An antibody Fv against the small subunit of a nitrite reductase

The starting design is an antibody Fv that sits on a loop-rich face of the small subunit of NAD(P)H nitrite reductase from Streptomycetaceae. All structures here are predicted, and every judgment of binding is computed from them rather than measured.

Target sequence: MTAPTAPARTLVEIHDGTTWVPVVAYEELTPGRGVPVLLGTEQIALYRDTAGRLYALDHRDPFSGAYVMARGLLGSRAGVPVVASPMYKQAFDLRTGECLDEEGGPEGTSARLRVWPVRTGPGPGPGPA

Starting design: VH: QVQLQESGPGLVKPSETLSLTCTVSGFSISDYNLHWVRQAPGKGLEWLGVILWLGFTFYNTPFTSRLTISVDTSKNQFSLKLSSVTAADTAVYYCARADGPVMAHWGQGTLVTVSS VL: EIVLTQSPDFQSVTPKEKVTITCRASQSVGNRLHWYQQKPDQSPKLLIKHASTLESGIPSRFSGSGSGTDFTLTINSLEAEDAATYYCQQNDEGQWTFGQGTKLEIK

In silico complex, binder last:
Amino acid sequence: MTAPTAPARTLVEIHDGTTWVPVVAYEELTPGRGVPVLLGTEQIALYRDTAGRLYALDHRDPFSGAYVMARGLLGSRAGVPVVASPMYKQAFDLRTGECLDEEGGPEGTSARLRVWPVRTGPGPGPGPA
Amino acid sequence: QVQLQESGPGLVKPSETLSLTCTVSGFSISDYNLHWVRQAPGKGLEWLGVILWLGFTFYNTPFTSRLTISVDTSKNQFSLKLSSVTAADTAVYYCARADGPVMAHWGQGTLVTVSS
Amino acid sequence: EIVLTQSPDFQSVTPKEKVTITCRASQSVGNRLHWYQQKPDQSPKLLIKHASTLESGIPSRFSGSGSGTDFTLTINSLEAEDAATYYCQQNDEGQWTFGQGTKLEIK
Repeated sequence: MTAPTAPARTLVEIHDGTTWVPVVAYEELTPGRGVPVLLGTEQIALYRDTAGRLYALDHRDPFSGAYVMARGLLGSRAGVPVVASPMYKQAFDLRTGECLDEEGGPEGTSARLRVWPVRTGPGPGPGPA
Repeated sequence: QVQLQESGPGLVKPSETLSLTCTVSGFSISDYNLHWVRQAPGKGLEWLGVILWLGFTFYNTPFTSRLTISVDTSKNQFSLKLSSVTAADTAVYYCARADGPVMAHWGQGTLVTVSS
Repeated sequence: EIVLTQSPDFQSVTPKEKVTITCRASQSVGNRLHWYQQKPDQSPKLLIKHASTLESGIPSRFSGSGSGTDFTLTINSLEAEDAATYYCQQNDEGQWTFGQGTKLEIK
């Protein structure tokens, strides 16, 4: 059974700290994968999981300095939704940005991804609608 | 025990493709990042590229049009192909397994000479 | 592109001396800077990871320091077996690059 007809222009919006910014059409996102998007000068990894839920985290991997997080492996760990970096495998909580793998070395506890609020529009919540 | 061993032709003609294989043991290649590094005679180390544990590659910028790194998980091997070689590609070629960001395990190296 | 510049290129040293080798990155790499030793006709060997962490099995006379752009490898009381070429390596921004190397010879 196909989902009910969505509005022709279902857009994904990310909050930049001031306003909701449209970044991509929802139907262009592949379930189970991420894409990089720009929000001003910020590079953001935008994920759509297999259930259709959206998450937005920093695209820069803090352990490698590389802009690769959108290419990470989505999954779960003990019920926590995570993304594993394609670089060195550290897993990050998709909802909080916290690193679940406190790998050794001087950087261990400082490795957090910024979480960006994300939604679809026109949504039922506050914002443009 | 972690081991890596380079193999392939020691002599390659100019304009042809240099092709090397690294055979590994003691670990699964799909679990680690795998590098190729070379060293021209009397010169320093030059990083060529890496294939990540998820299959993505990064190449050193001058090599992006000529270099391919690939894996064969069924043989526990990964490979280097460098097209359109010249004498400047004469070097000892090393394969290496990374532990995270560092290349902690190296093969012994194999000399490849590009000569007519 | 991040460039690593080592100093000196070459140094002739006496056993038991303290030796300092520097590596400067063209932009900050945080602590993503590592040191390798290569003896003649051998593969490179990891010495120091993340600027200052000594790899298992490496003698304590080796140490590393620095962050950002300026890094130092120190050998406290050089031994004859330390005659080798030393390389710094960074792994920031999806690139692995080596410095040009520092060759140490024993007088």

Binder residues carry the prefix H: or L: for the heavy or light chain and are numbered sequentially along each; target residues have no prefix. In CDR-H2, H:Trp53, H:Leu54 and H:Phe56 gather around Pro86, while H:Leu52 and H:Phe58 lie against Met87. Tyr88 meets H:Pro101 and L:Trp96 and forms a hydrogen bond with L:Asn91. The light chain also reaches the loop around Ser64, and L:Arg32 forms a salt bridge with Glu107.

The substitution L:D92Y, in CDR-L3, is predicted to strengthen binding. The aspartate only grazes Arg60, Ser64 and Gly65, whereas the tyrosine hydrogen-bonds to Arg60 and rests on Gly65. Nearby, L:Asn31 gains a backbone hydrogen bond with Pro106. The longer, flat side chain probably suits the backbone left exposed at a glycine. This mutant becomes the parent sequence, against which new mutants are compared.

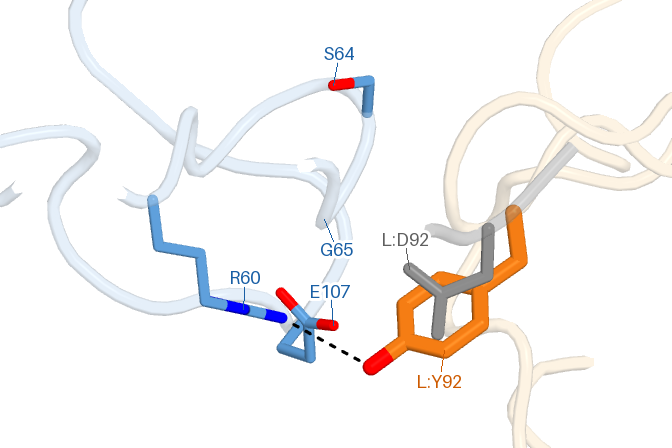
L:D92Y beside Arg60, Ser64, Gly65 and Glu107, with the old side chain gray, the new one orange and target residues blue. Each close-up shows one of several predicted models, with close polar atoms joined by dashes; the description keeps to bonds found in a majority of the models.

In CDR-L1, L:R32L is predicted to weaken binding. Although close to the like charge of Arg60, the arginine pairs with Glu107, leans on Pro106 and hydrogen-bonds to the backbone of Pro62 and Phe63. Leucine merely touches Ser64, and L:Asn31 loses its hold on Pro106. The polar network apparently outweighs any repulsion, and the arginine stays.

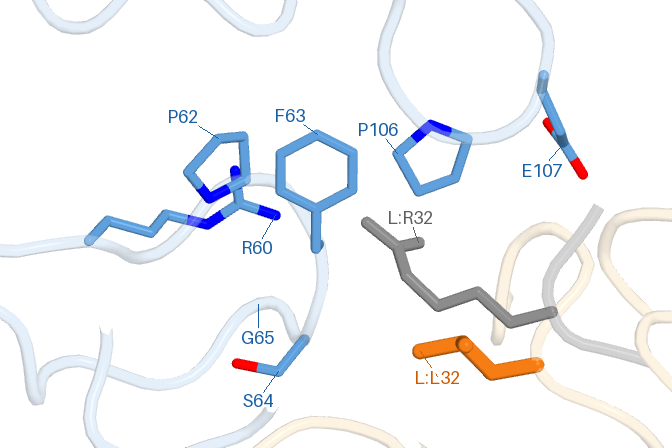
L:R32L with Arg60, Pro62, Phe63, Ser64, Pro106 and Glu107.

Combining H:F58M in CDR-H2 with H:P101V in CDR-H3 is predicted to weaken binding greatly. In the parent sequence these positions cover Met87 and Tyr88, respectively. The mutant cannot be placed reliably on the target, so its contacts are unknown. Losing the aromatic face, the proline's restraint on the loop, or both could be responsible.

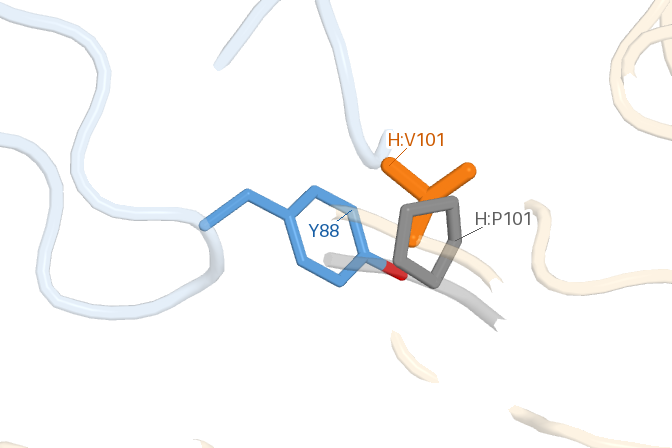
H:P101V next to Tyr88.

The CDR-L3 pair L:N91D and L:W96V is predicted to strengthen binding. Aspartate keeps the hydrogen bond to Tyr88, and a carboxylate may accept it more strongly than an amide. Valine, however, gives up the tryptophan's contact with that ring. L:Glu93 picks up Ala66, while L:Tyr92 loses its bond to Arg60 and its packing on Gly65. These mixed changes do not readily explain the gain, and neither substitution can be credited alone. Both enter the parent sequence.

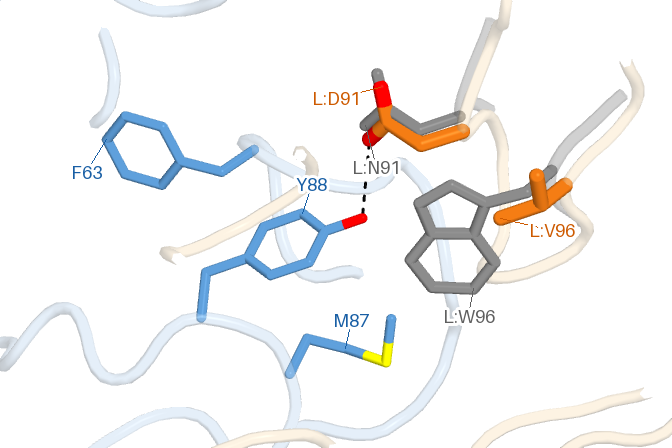
L:N91D and L:W96V with Phe63, Met87 and Tyr88.

A mutant carrying L:R32W and the reversion L:Y92D is predicted to weaken binding sharply. Tryptophan lies against Phe63, Tyr88 and Pro106 but makes neither the salt bridge nor the backbone hydrogen bonds of arginine. Position L:92 only skims the target with either residue. Both substitutions may contribute, since each removes a residue favored earlier.

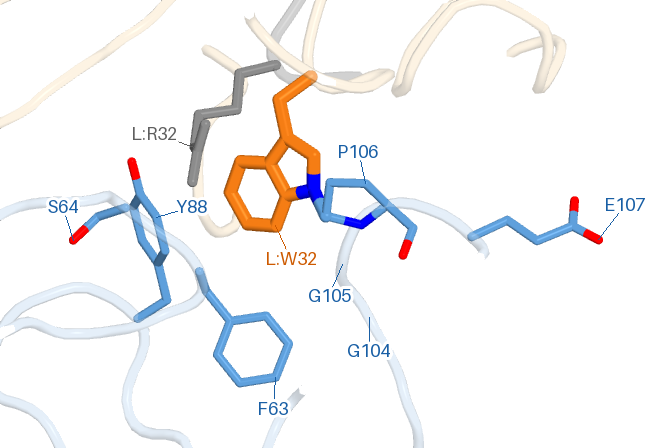
L:R32W among Phe63, Ser64, Tyr88, Pro106 and Glu107.

H:F58Y leaves predicted binding essentially unchanged. Either ring rests on Met87, and the added hydroxyl finds no evident partner. The parent sequence keeps phenylalanine.

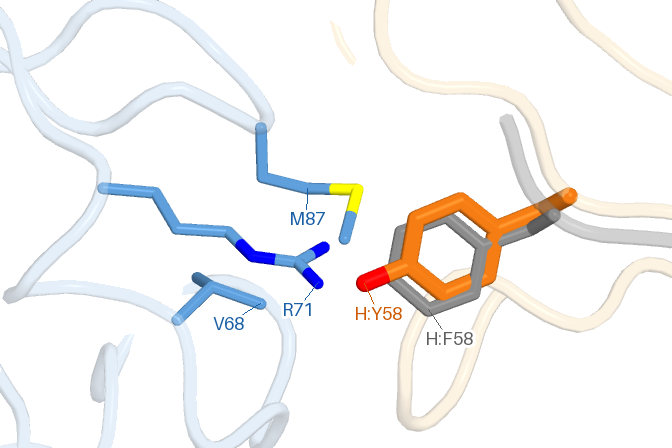
H:F58Y near Val68, Arg71 and Met87.

Together, H:W53D, H:F58Q and L:R32Q are predicted to weaken binding severely. H:Trp53 normally fits against Leu73, Ala84, Pro86 and Lys89 and hydrogen-bonds to the backbone of Ser85 and Pro86. A small, charged aspartate seems ill suited to that largely nonpolar site, and the glutamines remove the ring on Met87 and the charge facing Glu107. No dependable model of the complex results, and the three effects cannot be separated.

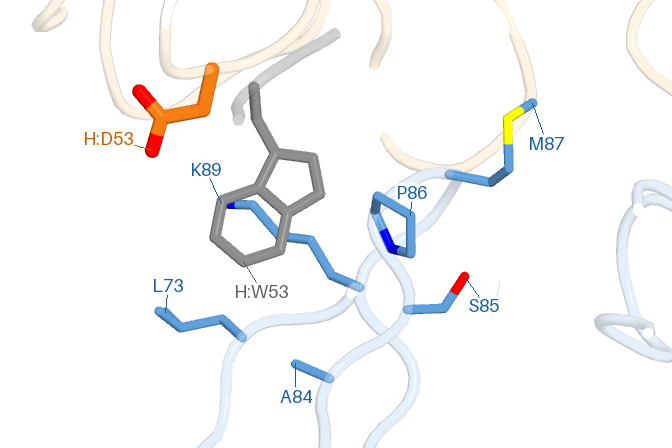
H:W53D, laid onto the parent's pose, with Leu73, Ala84, Ser85, Pro86 and Lys89.

Together, H:D99E, L:E93N and the reversion L:V96W are predicted to strengthen binding. Tryptophan covers Met87 and Tyr88, where valine makes no lasting contact. L:Asn93 keeps the main-chain hydrogen bond with Ser64 but sheds the glutamate's contacts with Gly65 and Ala66, and L:Tyr92 settles back onto Gly65. Neither acid at H:99, in CDR-H3, steadily engages the target. Restored aromatic packing is a plausible contributor, though an earlier mutant improves while losing this same tryptophan. All three substitutions are carried forward.

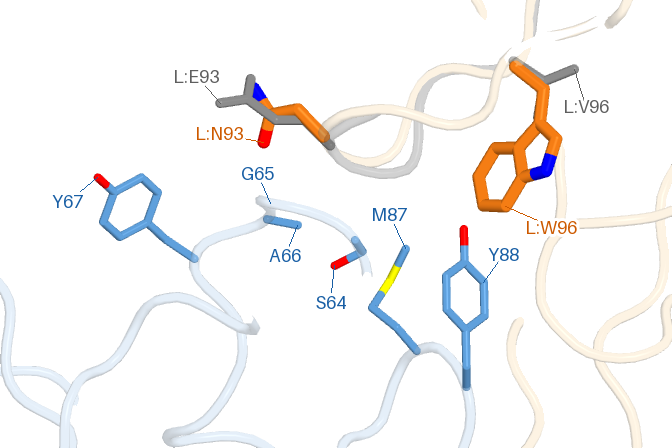
L:E93N and L:V96W with Ser64, Gly65, Ala66, Met87 and Tyr88.

H:D31L in CDR-H1, made with H:L54Y in CDR-H2, is predicted to weaken binding greatly. In the parent sequence, H:Asp31 bonds to Lys89 through its backbone, and H:Leu54 nestles against Gly72, Leu73 and Pro86. Tyrosine may be too bulky there, or an acid near Lys89 may be missed, but the mutant's placement is too uncertain to tell.

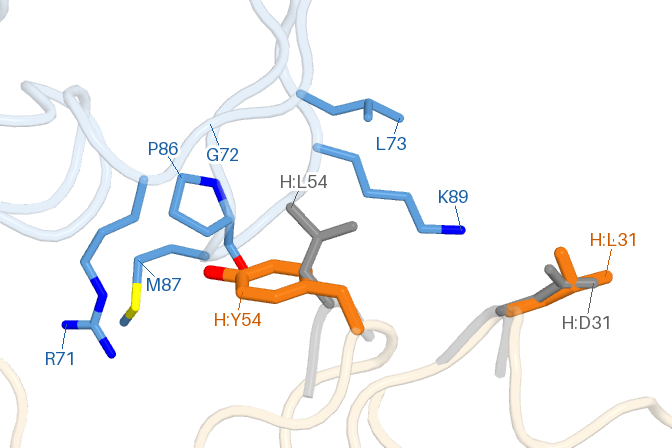
H:L54Y and H:D31L, laid onto the parent's pose, with Gly72, Leu73, Pro86 and Lys89.

Enlarging the ring with L:Y92W is predicted to weaken binding. Tryptophan extends the contact from Gly65 to Phe63 and Ser64, but L:Arg32 loses its hydrogen bond to Pro62 and L:Asn31 its bond to Pro106. The extra packing seems to come at the expense of CDR-L1, and tyrosine is retained.

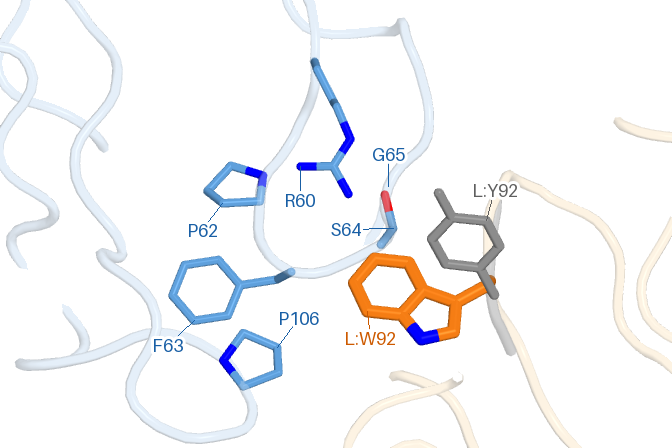
L:Y92W with Pro62, Phe63, Ser64, Gly65 and Pro106.

When H:W53Y accompanies L:R32L, binding is predicted to weaken greatly. Tyrosine still reaches Pro86 and Lys89 and bonds to the Ser85 backbone, but loses Leu73, Ala84 and the hydrogen bond to Pro86. Leucine touches Ser64 and Pro106 without the arginine's polar bonds. The drop exceeds that for L:R32L alone, suggesting a cost for the smaller ring, although the parent sequences differ.

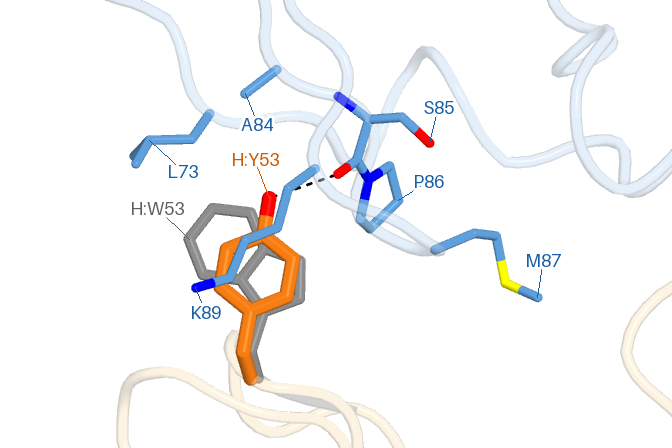
H:W53Y with Leu73, Ala84, Ser85, Pro86 and Lys89.

The pairing of H:G100Y in CDR-H3 with L:R32I is predicted to weaken binding sharply. Where glycine scarcely reaches Tyr88, tyrosine lies against both it and Phe63. Isoleucine, like leucine, offers only packing against Ser64 and Pro106, and the L:Asn31 backbone bond disappears. Any benefit from the new ring is probably overwhelmed by the loss of arginine.

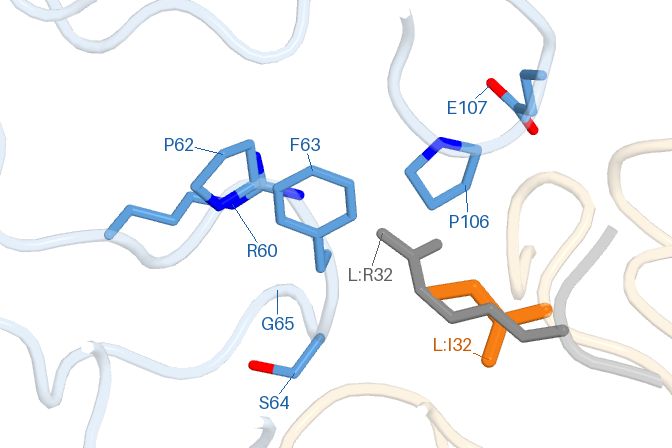
L:R32I with Pro62, Phe63, Ser64, Pro106 and Glu107.

With H:W53R and L:G30L, binding is predicted to weaken severely, and no trustworthy bound arrangement emerges. Arginine would replace the indole with a positive charge near Lys89. L:Gly30 only brushes Pro106, but leucine there might crowd or reshape CDR-L1. Either explanation remains conjecture.

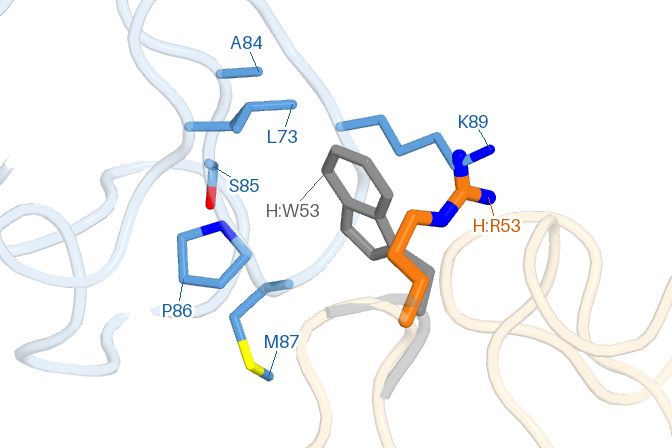
H:W53R, laid onto the parent's pose, with Leu73, Ala84, Pro86 and Lys89.

Introducing H:L52M with L:R32Y is predicted to weaken binding greatly. Methionine preserves the leucine's contact with Met87. Tyrosine sits against Phe63 and Pro106, but the salt bridge and backbone hydrogen bonds are gone, and L:Asn31 leaves Pro106. The contacts point to the light-chain substitution as the likelier cause, and the parent sequence is unchanged.

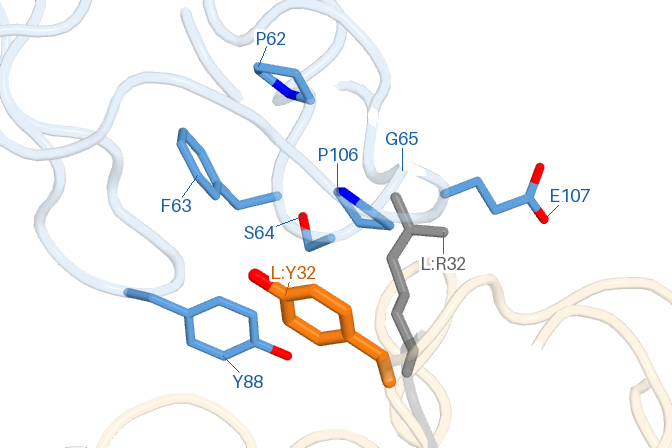
L:R32Y with Pro62, Phe63, Tyr88, Pro106 and Glu107.

The best design overall carries H:D99E, L:N91D, L:D92Y and L:E93N, with L:Trp96 restored. Its interface is modelled with confidence, and it is predicted to bind far more strongly than the starting design.

Final design: VH: QVQLQESGPGLVKPSETLSLTCTVSGFSISDYNLHWVRQAPGKGLEWLGVILWLGFTFYNTPFTSRLTISVDTSKNQFSLKLSSVTAADTAVYYCARAEGPVMAHWGQGTLVTVSS VL: EIVLTQSPDFQSVTPKEKVTITCRASQSVGNRLHWYQQKPDQSPKLLIKHASTLESGIPSRFSGSGSGTDFTLTINSLEAEDAATYYCQQDYNGQWTFGQGTKLEIK

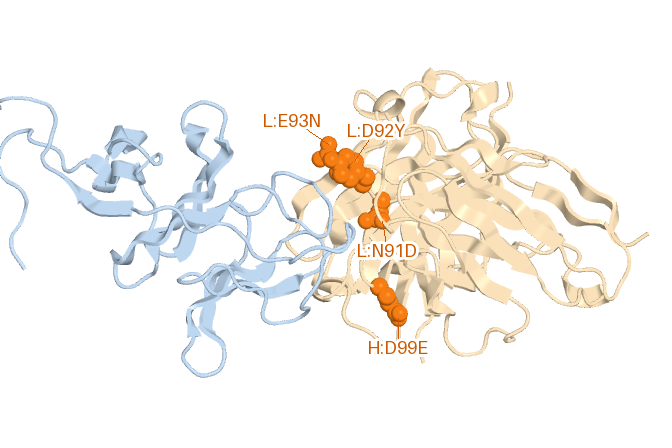
The whole final complex, with the target pale blue, the binder pale orange and side chains that differ from the start as orange spheres.

The predictions favor a binder that encloses Pro86, Met87 and Tyr88 in nonpolar side chains: tryptophan at H:53, leucines at H:52 and H:54, phenylalanine at H:56, phenylalanine or tyrosine at H:58, and proline at H:101. Much of that evidence comes from combined substitutions. The best design also offers Tyr88 a hydrogen-bond acceptor at L:91 and a tryptophan at L:96, though the latter appears dispensable in some settings. Beside this patch, the predictions favor arginine at L:32, linking Glu107 to the backbone of Pro62 and Phe63, and tyrosine over aspartate or tryptophan at L:92. They disfavor mutants that shrink or charge H:53, and those that trade the polar bonds of L:Arg32 for aliphatic or aromatic packing.